# Designing a nanobody against a DoxX family protein

The target is a DoxX family protein from Actinomycetes: MSGARGDRSVLGTAGRAVLRTAARGLTGWLFVEAGYAVVKEPGGRVDLAAGTLGTLRKVVPLPADDEALVKANGAAQLVAGATLALGILPRTSAAVLAASLLPTSVAGHPYWRIDDPAKRAAQKLQFQKNMAMLGGLLFAVIE

The starting nanobody, numbered sequentially like the target: DVQLQASGGGSVQAGGSLRLSCVASQNLTAFLAFGWYRQVPGSQRERVALIQDRGIIYAGSVEGRFTISRDNAKNSIYLQMNNLKPEDSAVYYCRASNDGLYWGQGTQVTVSS

Predicted starting complex, target first:
Amino acid sequence: MSGARGDRSVLGTAGRAVLRTAARGLTGWLFVEAGYAVVKEPGGRVDLAAGTLGTLRKVVPLPADDEALVKANGAAQLVAGATLALGILPRTSAAVLAASLLPTSVAGHPYWRIDDPAKRAAQKLQFQKNMAMLGGLLFAVIE
Amino acid sequence: DVQLQASGGGSVQAGGSLRLSCVASQNLTAFLAFGWYRQVPGSQRERVALIQDRGIIYAGSVEGRFTISRDNAKNSIYLQMNNLKPEDSAVYYCRASNDGLYWGQGTQVTVSS
Repeated sequence: MSGARGDRSVLGTAGRAVLRTAARGLTGWLFVEAGYAVVKEPGGRVDLAAGTLGTLRKVVPLPADDEALVKANGAAQLVAGATLALGILPRTSAAVLAASLLPTSVAGHPYWRIDDPAKRAAQKLQFQKNMAMLGGLLFAVIE
Repeated sequence: DVQLQASGGGSVQAGGSLRLSCVASQNLTAFLAFGWYRQVPGSQRERVALIQDRGIIYAGSVEGRFTISRDNAKNSIYLQMNNLKPEDSAVYYCRASNDGLYWGQGTQVTVSS
């Protein structure tokens, strides 16, 4: 299997750099906008998070203020999204985003608990999109 | 232009019961969660009860005494308040949420000793 990785490369060094920059920019852009929106006005996300945060408090000592925790998670996404887009500590940035995205998806899109078929399908799609994004973030972590 | 109309407040003696109602201008399926909050003058609003598809959460001070429910056919959210105590006296607000938060007008609950 020697040279198989190099032999399968379709792109040169410049092409890889362009795609890496684009991937970081596109991914970072999403989290910057999403994180900013949460910090500015968390809205119903506080309600969506209430059950998950209650469960987490059984294992980890978290403050009782659900709104503050939701805003802190949004701030983490905002900052890590920006640093990822700028290429500053991109592996660490991606890891922070991945660690934030998984519990955010469970709290926000628990489609397995929804009985209404139409609501379940919509939430399942959102959860699946987030899991695809998580996969992309994990690739960024191991790069 | 979401509107929530809360009603059912009033005065009762300690140990009494009241039922609050909140009628939404839209189908309840447009929202992810509904809640009842209360506020005493000079304090922030506190969450009393929250109902979502995934379950119901109560404040510890009201658990076992208050029951939140929803009726999608009537576009209504209810708070049944039993065994009321003077410390339950407050202005009660209903709230619906999705990406945003939507508050109803307050309804006064007064519990006398």

All structures and binding outcomes here are predicted, not measured.

## S to W at position 97, D to E at position 99

What do these CDR3 mutations do? The mutant is predicted to bind much worse than the starting design, which remains the baseline. Binder S97 hydrogen-bonds to target D47, while binder D99 only grazes the target. No reliable pose emerges for the mutant, perhaps because tryptophan cannot fit where serine sits.

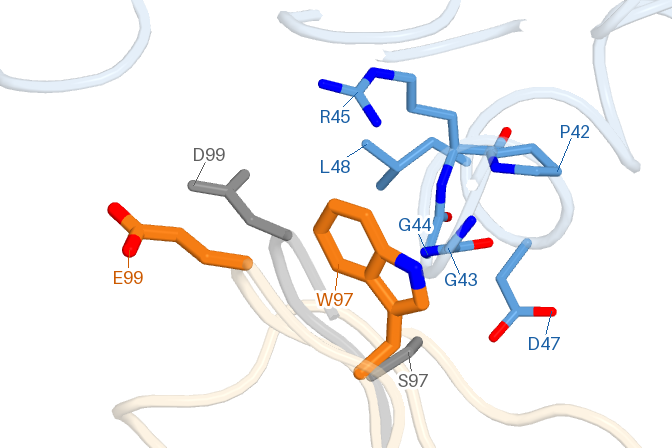
S to W at position 97 and D to E at position 99, overlaid on the earlier pose near target G44 and D47, with old side chains gray, new ones orange and target residues blue. The close-ups each come from a single predicted structure, whose polar contacts are dashed; only those that persist from model to model count as bonds in the text.

## T to N at position 29, G to D at position 100

How do these CDR1 and CDR3 mutations fare? They are expected to help, and both enter the baseline. Binder T29 merely brushes target K119, whereas N29 rests against target D116 and K119. Binder D100 stays peripheral, but neighboring D99 gains a backbone hydrogen bond with target G44. Either mutation could be responsible.

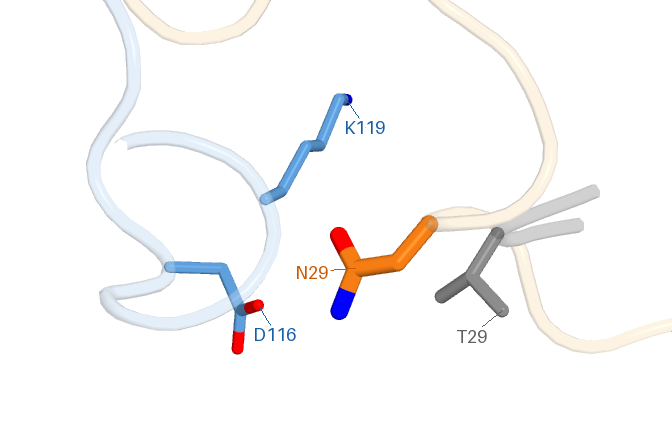
T to N at position 29, beside target D116 and K119.

## D to W at position 53

Does an aromatic ring suit this CDR2 site? Here it is predicted to be strongly deleterious and is dropped. Binder D53 forms a salt bridge with target K119. W53 instead lies against target L48, P110 and I114, and binder N29 loses touch with K119. The added nonpolar contact apparently cannot offset these losses.

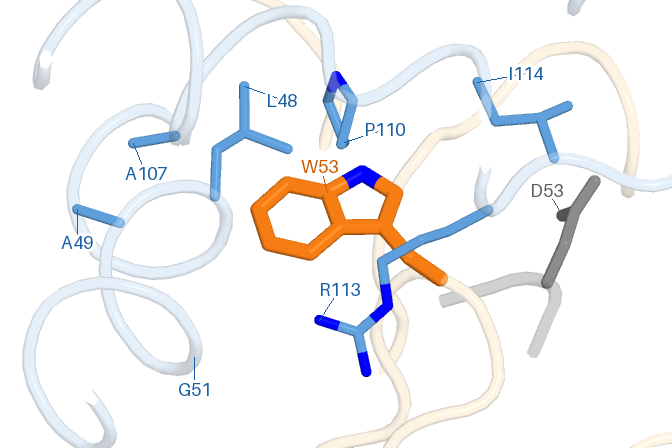
D to W at position 53, near target L48, P110 and I114.

## D to Y at position 99, D to R at position 100

What if CDR3 gives up both acids? This is expected to reduce affinity, so the baseline stands. Binder Y99 lacks the backbone hydrogen bond to target G44, and R100 remains peripheral. The salt bridge from binder R47 to target D66 also disappears. Extra positive charge may sit poorly near target R45.

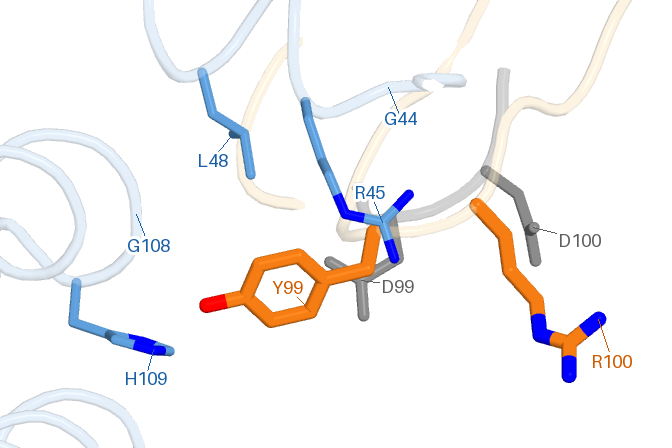
D to Y at position 99 and D to R at position 100, near target G44 and R45.

## D to E at position 53, I to L at position 57

Do conservative CDR2 mutations matter? These are expected to hurt, and neither is kept. Binder E53 preserves the salt bridge to target K119, and L57 meets target A50 just as I57 does. The contacts offer no clear explanation.

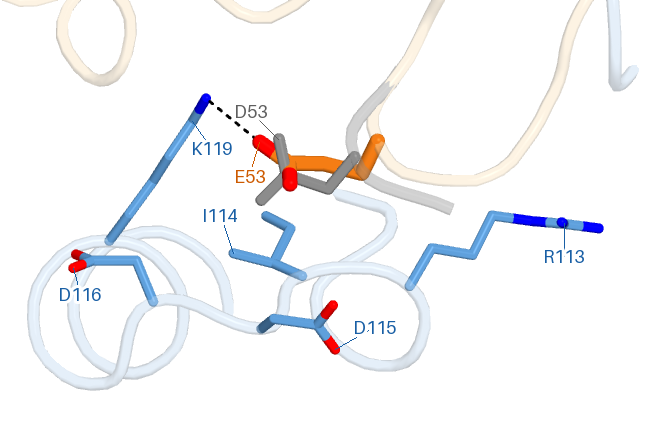
D to E at position 53, near target R113, I114 and K119.

## G to L at position 55

What does an added CDR2 side chain bring? Leucine is predicted to boost binding and joins the baseline. Binder G55 has no lasting target contact, but L55 leans on target R113. The hydrocarbon portion of arginine's long side chain plausibly offers a good surface for leucine.

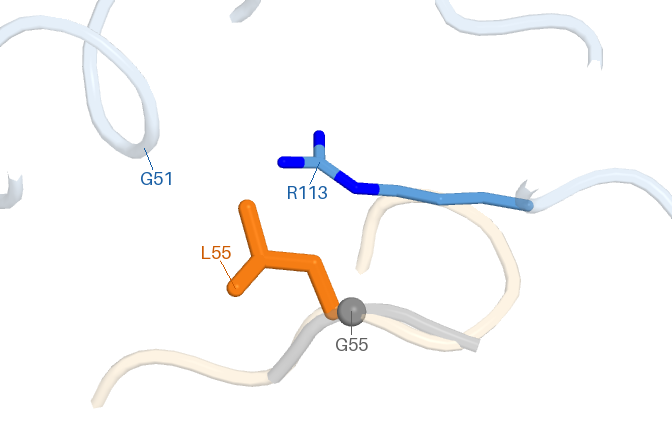
G to L at position 55, near target G51 and R113.

## D to W at position 53, R to G at position 95

How does tryptophan fare alongside a CDR3 mutation? The mutant is predicted to bind better and becomes the baseline. Binder W53 gives up the salt bridge to target K119 and lies along target R113, I114 and D115. Binder G95 loses arginine's salt bridge to target D47, but framework R47 forms one instead.

The earlier tryptophan mutant had neither L55 nor G95, so the ring's value seems to depend on its surroundings. Removing R95 is never tested alone.

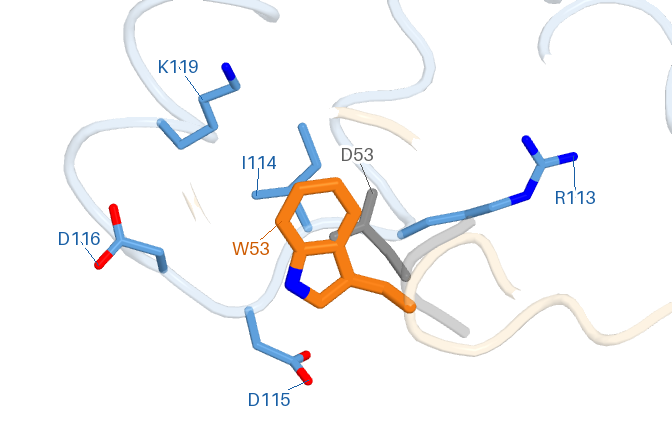
D to W at position 53, beside target R113, I114 and D115.

## N to S at position 29, W to D at position 53

What happens with smaller residues at both sites? They are expected to reduce affinity sharply and are discarded. Binder N29 hydrogen-bonds to target D116 and K119, while S29 scarcely reaches K119. Binder D53 loses the contact with target D115 without recovering its old salt bridge. Both mutations may loosen the hold on this target loop.

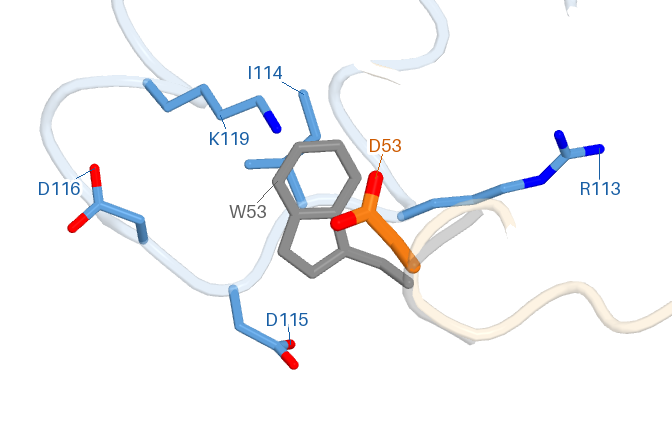
W to D at position 53, near target R113, I114 and D115.

## I to L at position 57

What does this CDR2 mutation do alone? It is predicted to be neutral, and the baseline keeps I57. Either side chain covers target A50, suggesting that similar hydrophobic shapes suffice. This hints that E53 caused the earlier paired decline, although the baseline has since changed.

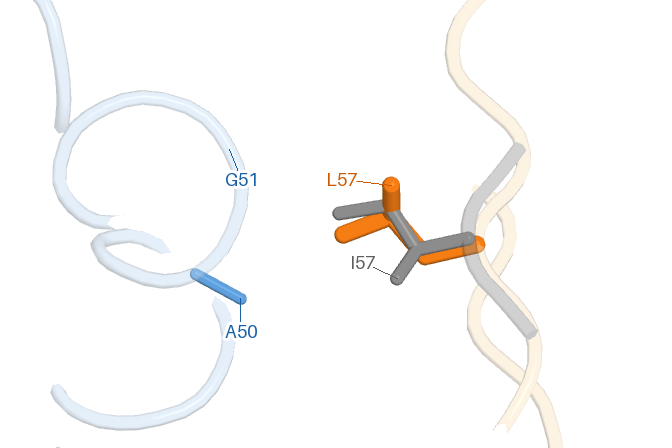
I to L at position 57, beside target A50 and G51.

## L to I at position 28, I to L at position 57

Does adding a CDR1 mutation alter the picture? Predicted binding stays about the same, and neither is adopted. Binder position 28 makes no persistent target contact with either residue, and L57 again meets target A50.

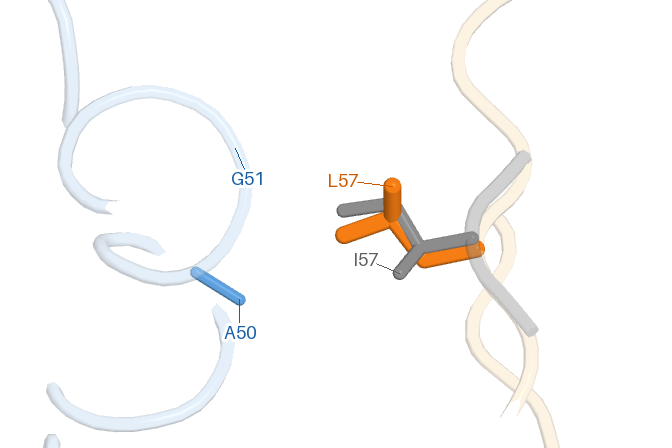
I to L at position 57 in the double mutant, beside target A50 and G51.

## R to Y at position 54, D to Y at position 100

How do tyrosines in CDR2 and CDR3 perform? They are predicted to diminish binding greatly and are set aside. Binder R54 hydrogen-bonds to the backbone of target W112 and forms a salt bridge with target D115. Y54 retains only contact with target R113. Since binder position 100 stays peripheral, losing arginine is the likelier cause, though the salt bridge from binder D99 to target R45 also goes.

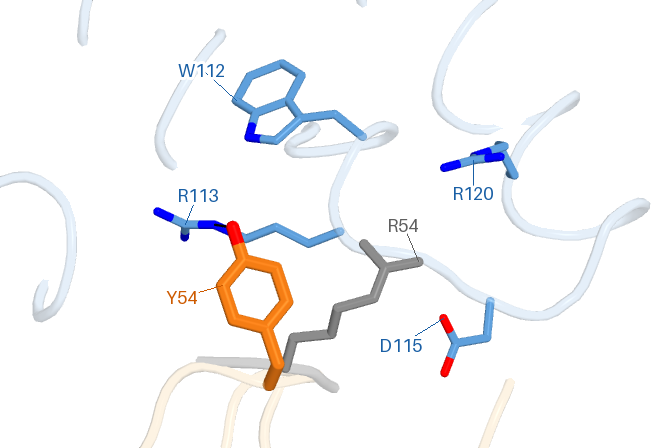
R to Y at position 54, near target W112, R113 and D115.

## I to P at position 57, S to Q at position 97

What follows from these CDR2 and CDR3 mutations? The mutant is predicted to bind far worse and is not kept. It has no dependable pose. Binder S97 nestles against target G44 and bonds to target D47, so glutamine may be too long. Proline could also distort the binder backbone facing target A50.

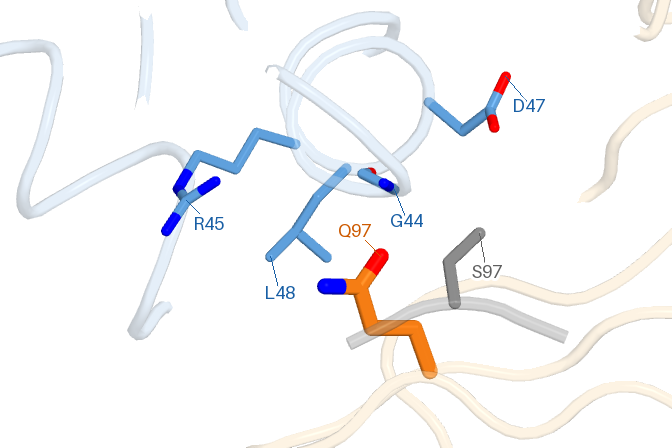
S to Q at position 97, near target G44 and D47.

## A to Y at position 33, I to P at position 57

And if proline accompanies a CDR1 mutation? The pair is expected to hurt badly, leaving the baseline unchanged. Again the placement is uncertain. Binder A33 just reaches target L48, and tyrosine might crowd it, but the proline shared with the previous mutant is also suspect.

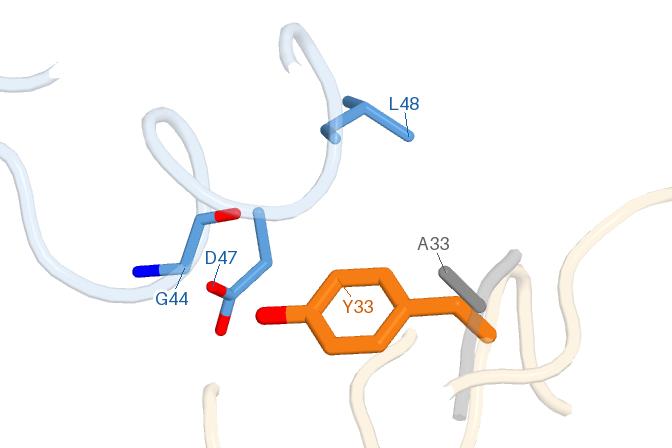
A to Y at position 33, near target D47 and L48.

## F to Y at position 31, S to R at position 97

How do these CDR1 and CDR3 mutations compare with the baseline? They are predicted to be highly deleterious and are dropped. No convincing complex emerges. Binder F31 only skims target K119, whereas S97 bonds to target D47. Arginine could complement that acid, but its bulk may prevent a fit.

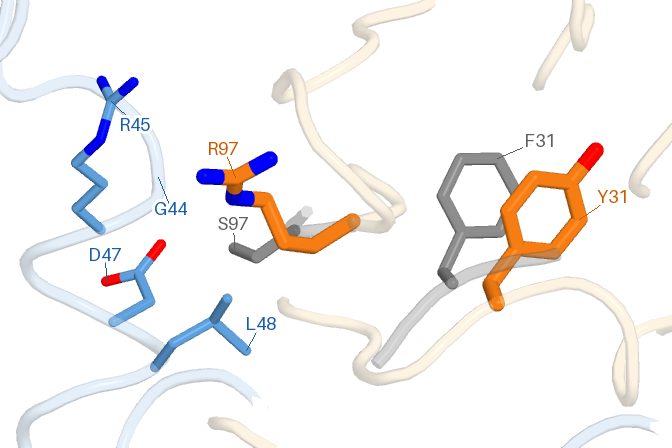
S to R at position 97 and F to Y at position 31, with target G44, R45 and D47.

## W to R at position 53, D to H at position 99

What do arginine and histidine bring here? The mutant is predicted to bind much worse, so neither stays. Binder R53 gains a salt bridge with target D115 and a hydrogen bond to the backbone of target R113. However, binder H99 loses the salt bridge to target R45, and binder N29 loses its hydrogen bond to target D116. These losses may outweigh the gains.

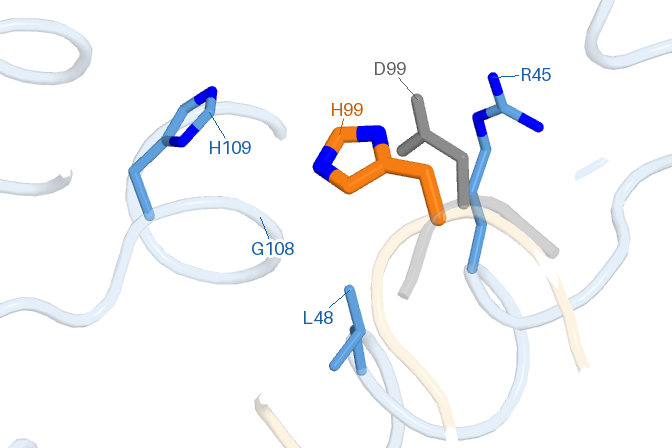
D to H at position 99, near target R45 and L48.

## F to W at position 31, L to P at position 101

What is the effect of this CDR1 and CDR3 pair? It is expected to reduce affinity substantially and is discarded. The mutant has no trustworthy pose. Binder L101 lies against target G43, and proline could disrupt that fit, though the larger ring at position 31 may also contribute.

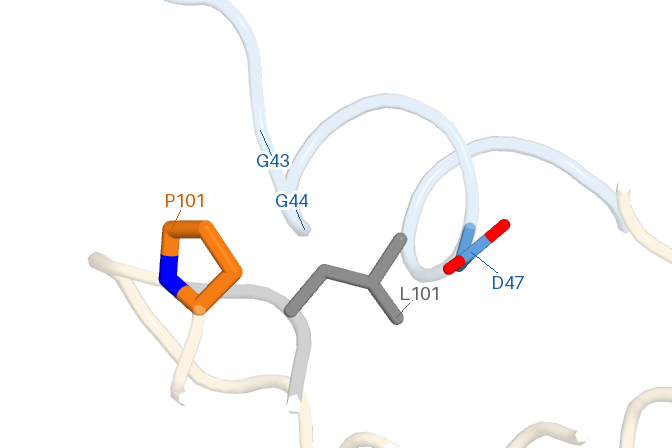
L to P at position 101, near target G43 and G44.

## What this target wants

The best design carries N29, W53, L55, G95 and D100. It has a confidently modelled interface and is predicted to bind far better than the start: DVQLQASGGGSVQAGGSLRLSCVASQNLNAFLAFGWYRQVPGSQRERVALIQWRLIIYAGSVEGRFTISRDNAKNSIYLQMNNLKPEDSAVYYCGASNDDLYWGQGTQVTVSS

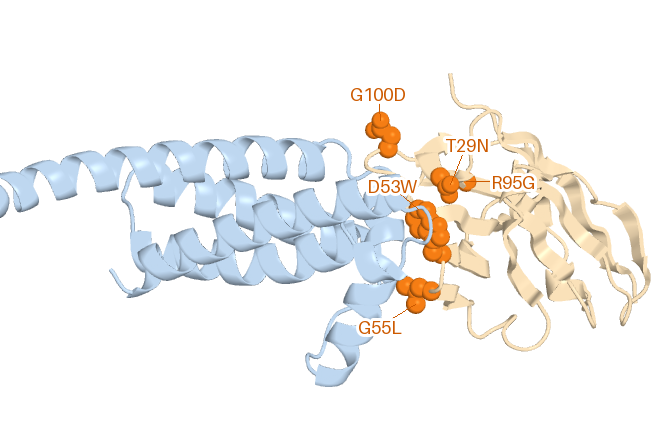
The final complex, with the target pale blue, the binder pale orange and side chains that differ from the start as orange spheres.

The predictions favor a hold on two target patches. Along target W112 to K119, they favor binder N29 for hydrogen bonds, R54 to pair with target D115, and leucine at position 55 against target R113. Tryptophan at position 53 is favored only in the design that also has L55 and G95.

Around target G43 to A50, they favor a small hydrogen-bonding residue at binder position 97, aspartate at 99 facing target R45, leucine at 101, and isoleucine or leucine at 57. Binder framework Y37 and R47 engage target D47, with R47 also reaching target D66.

The predictions argue against bulk at binder position 97, proline at 57 or 101, larger rings at 31 or 33, and removing the charges at 54 or 99. Each of these warnings comes from double mutants, so individual blame remains uncertain.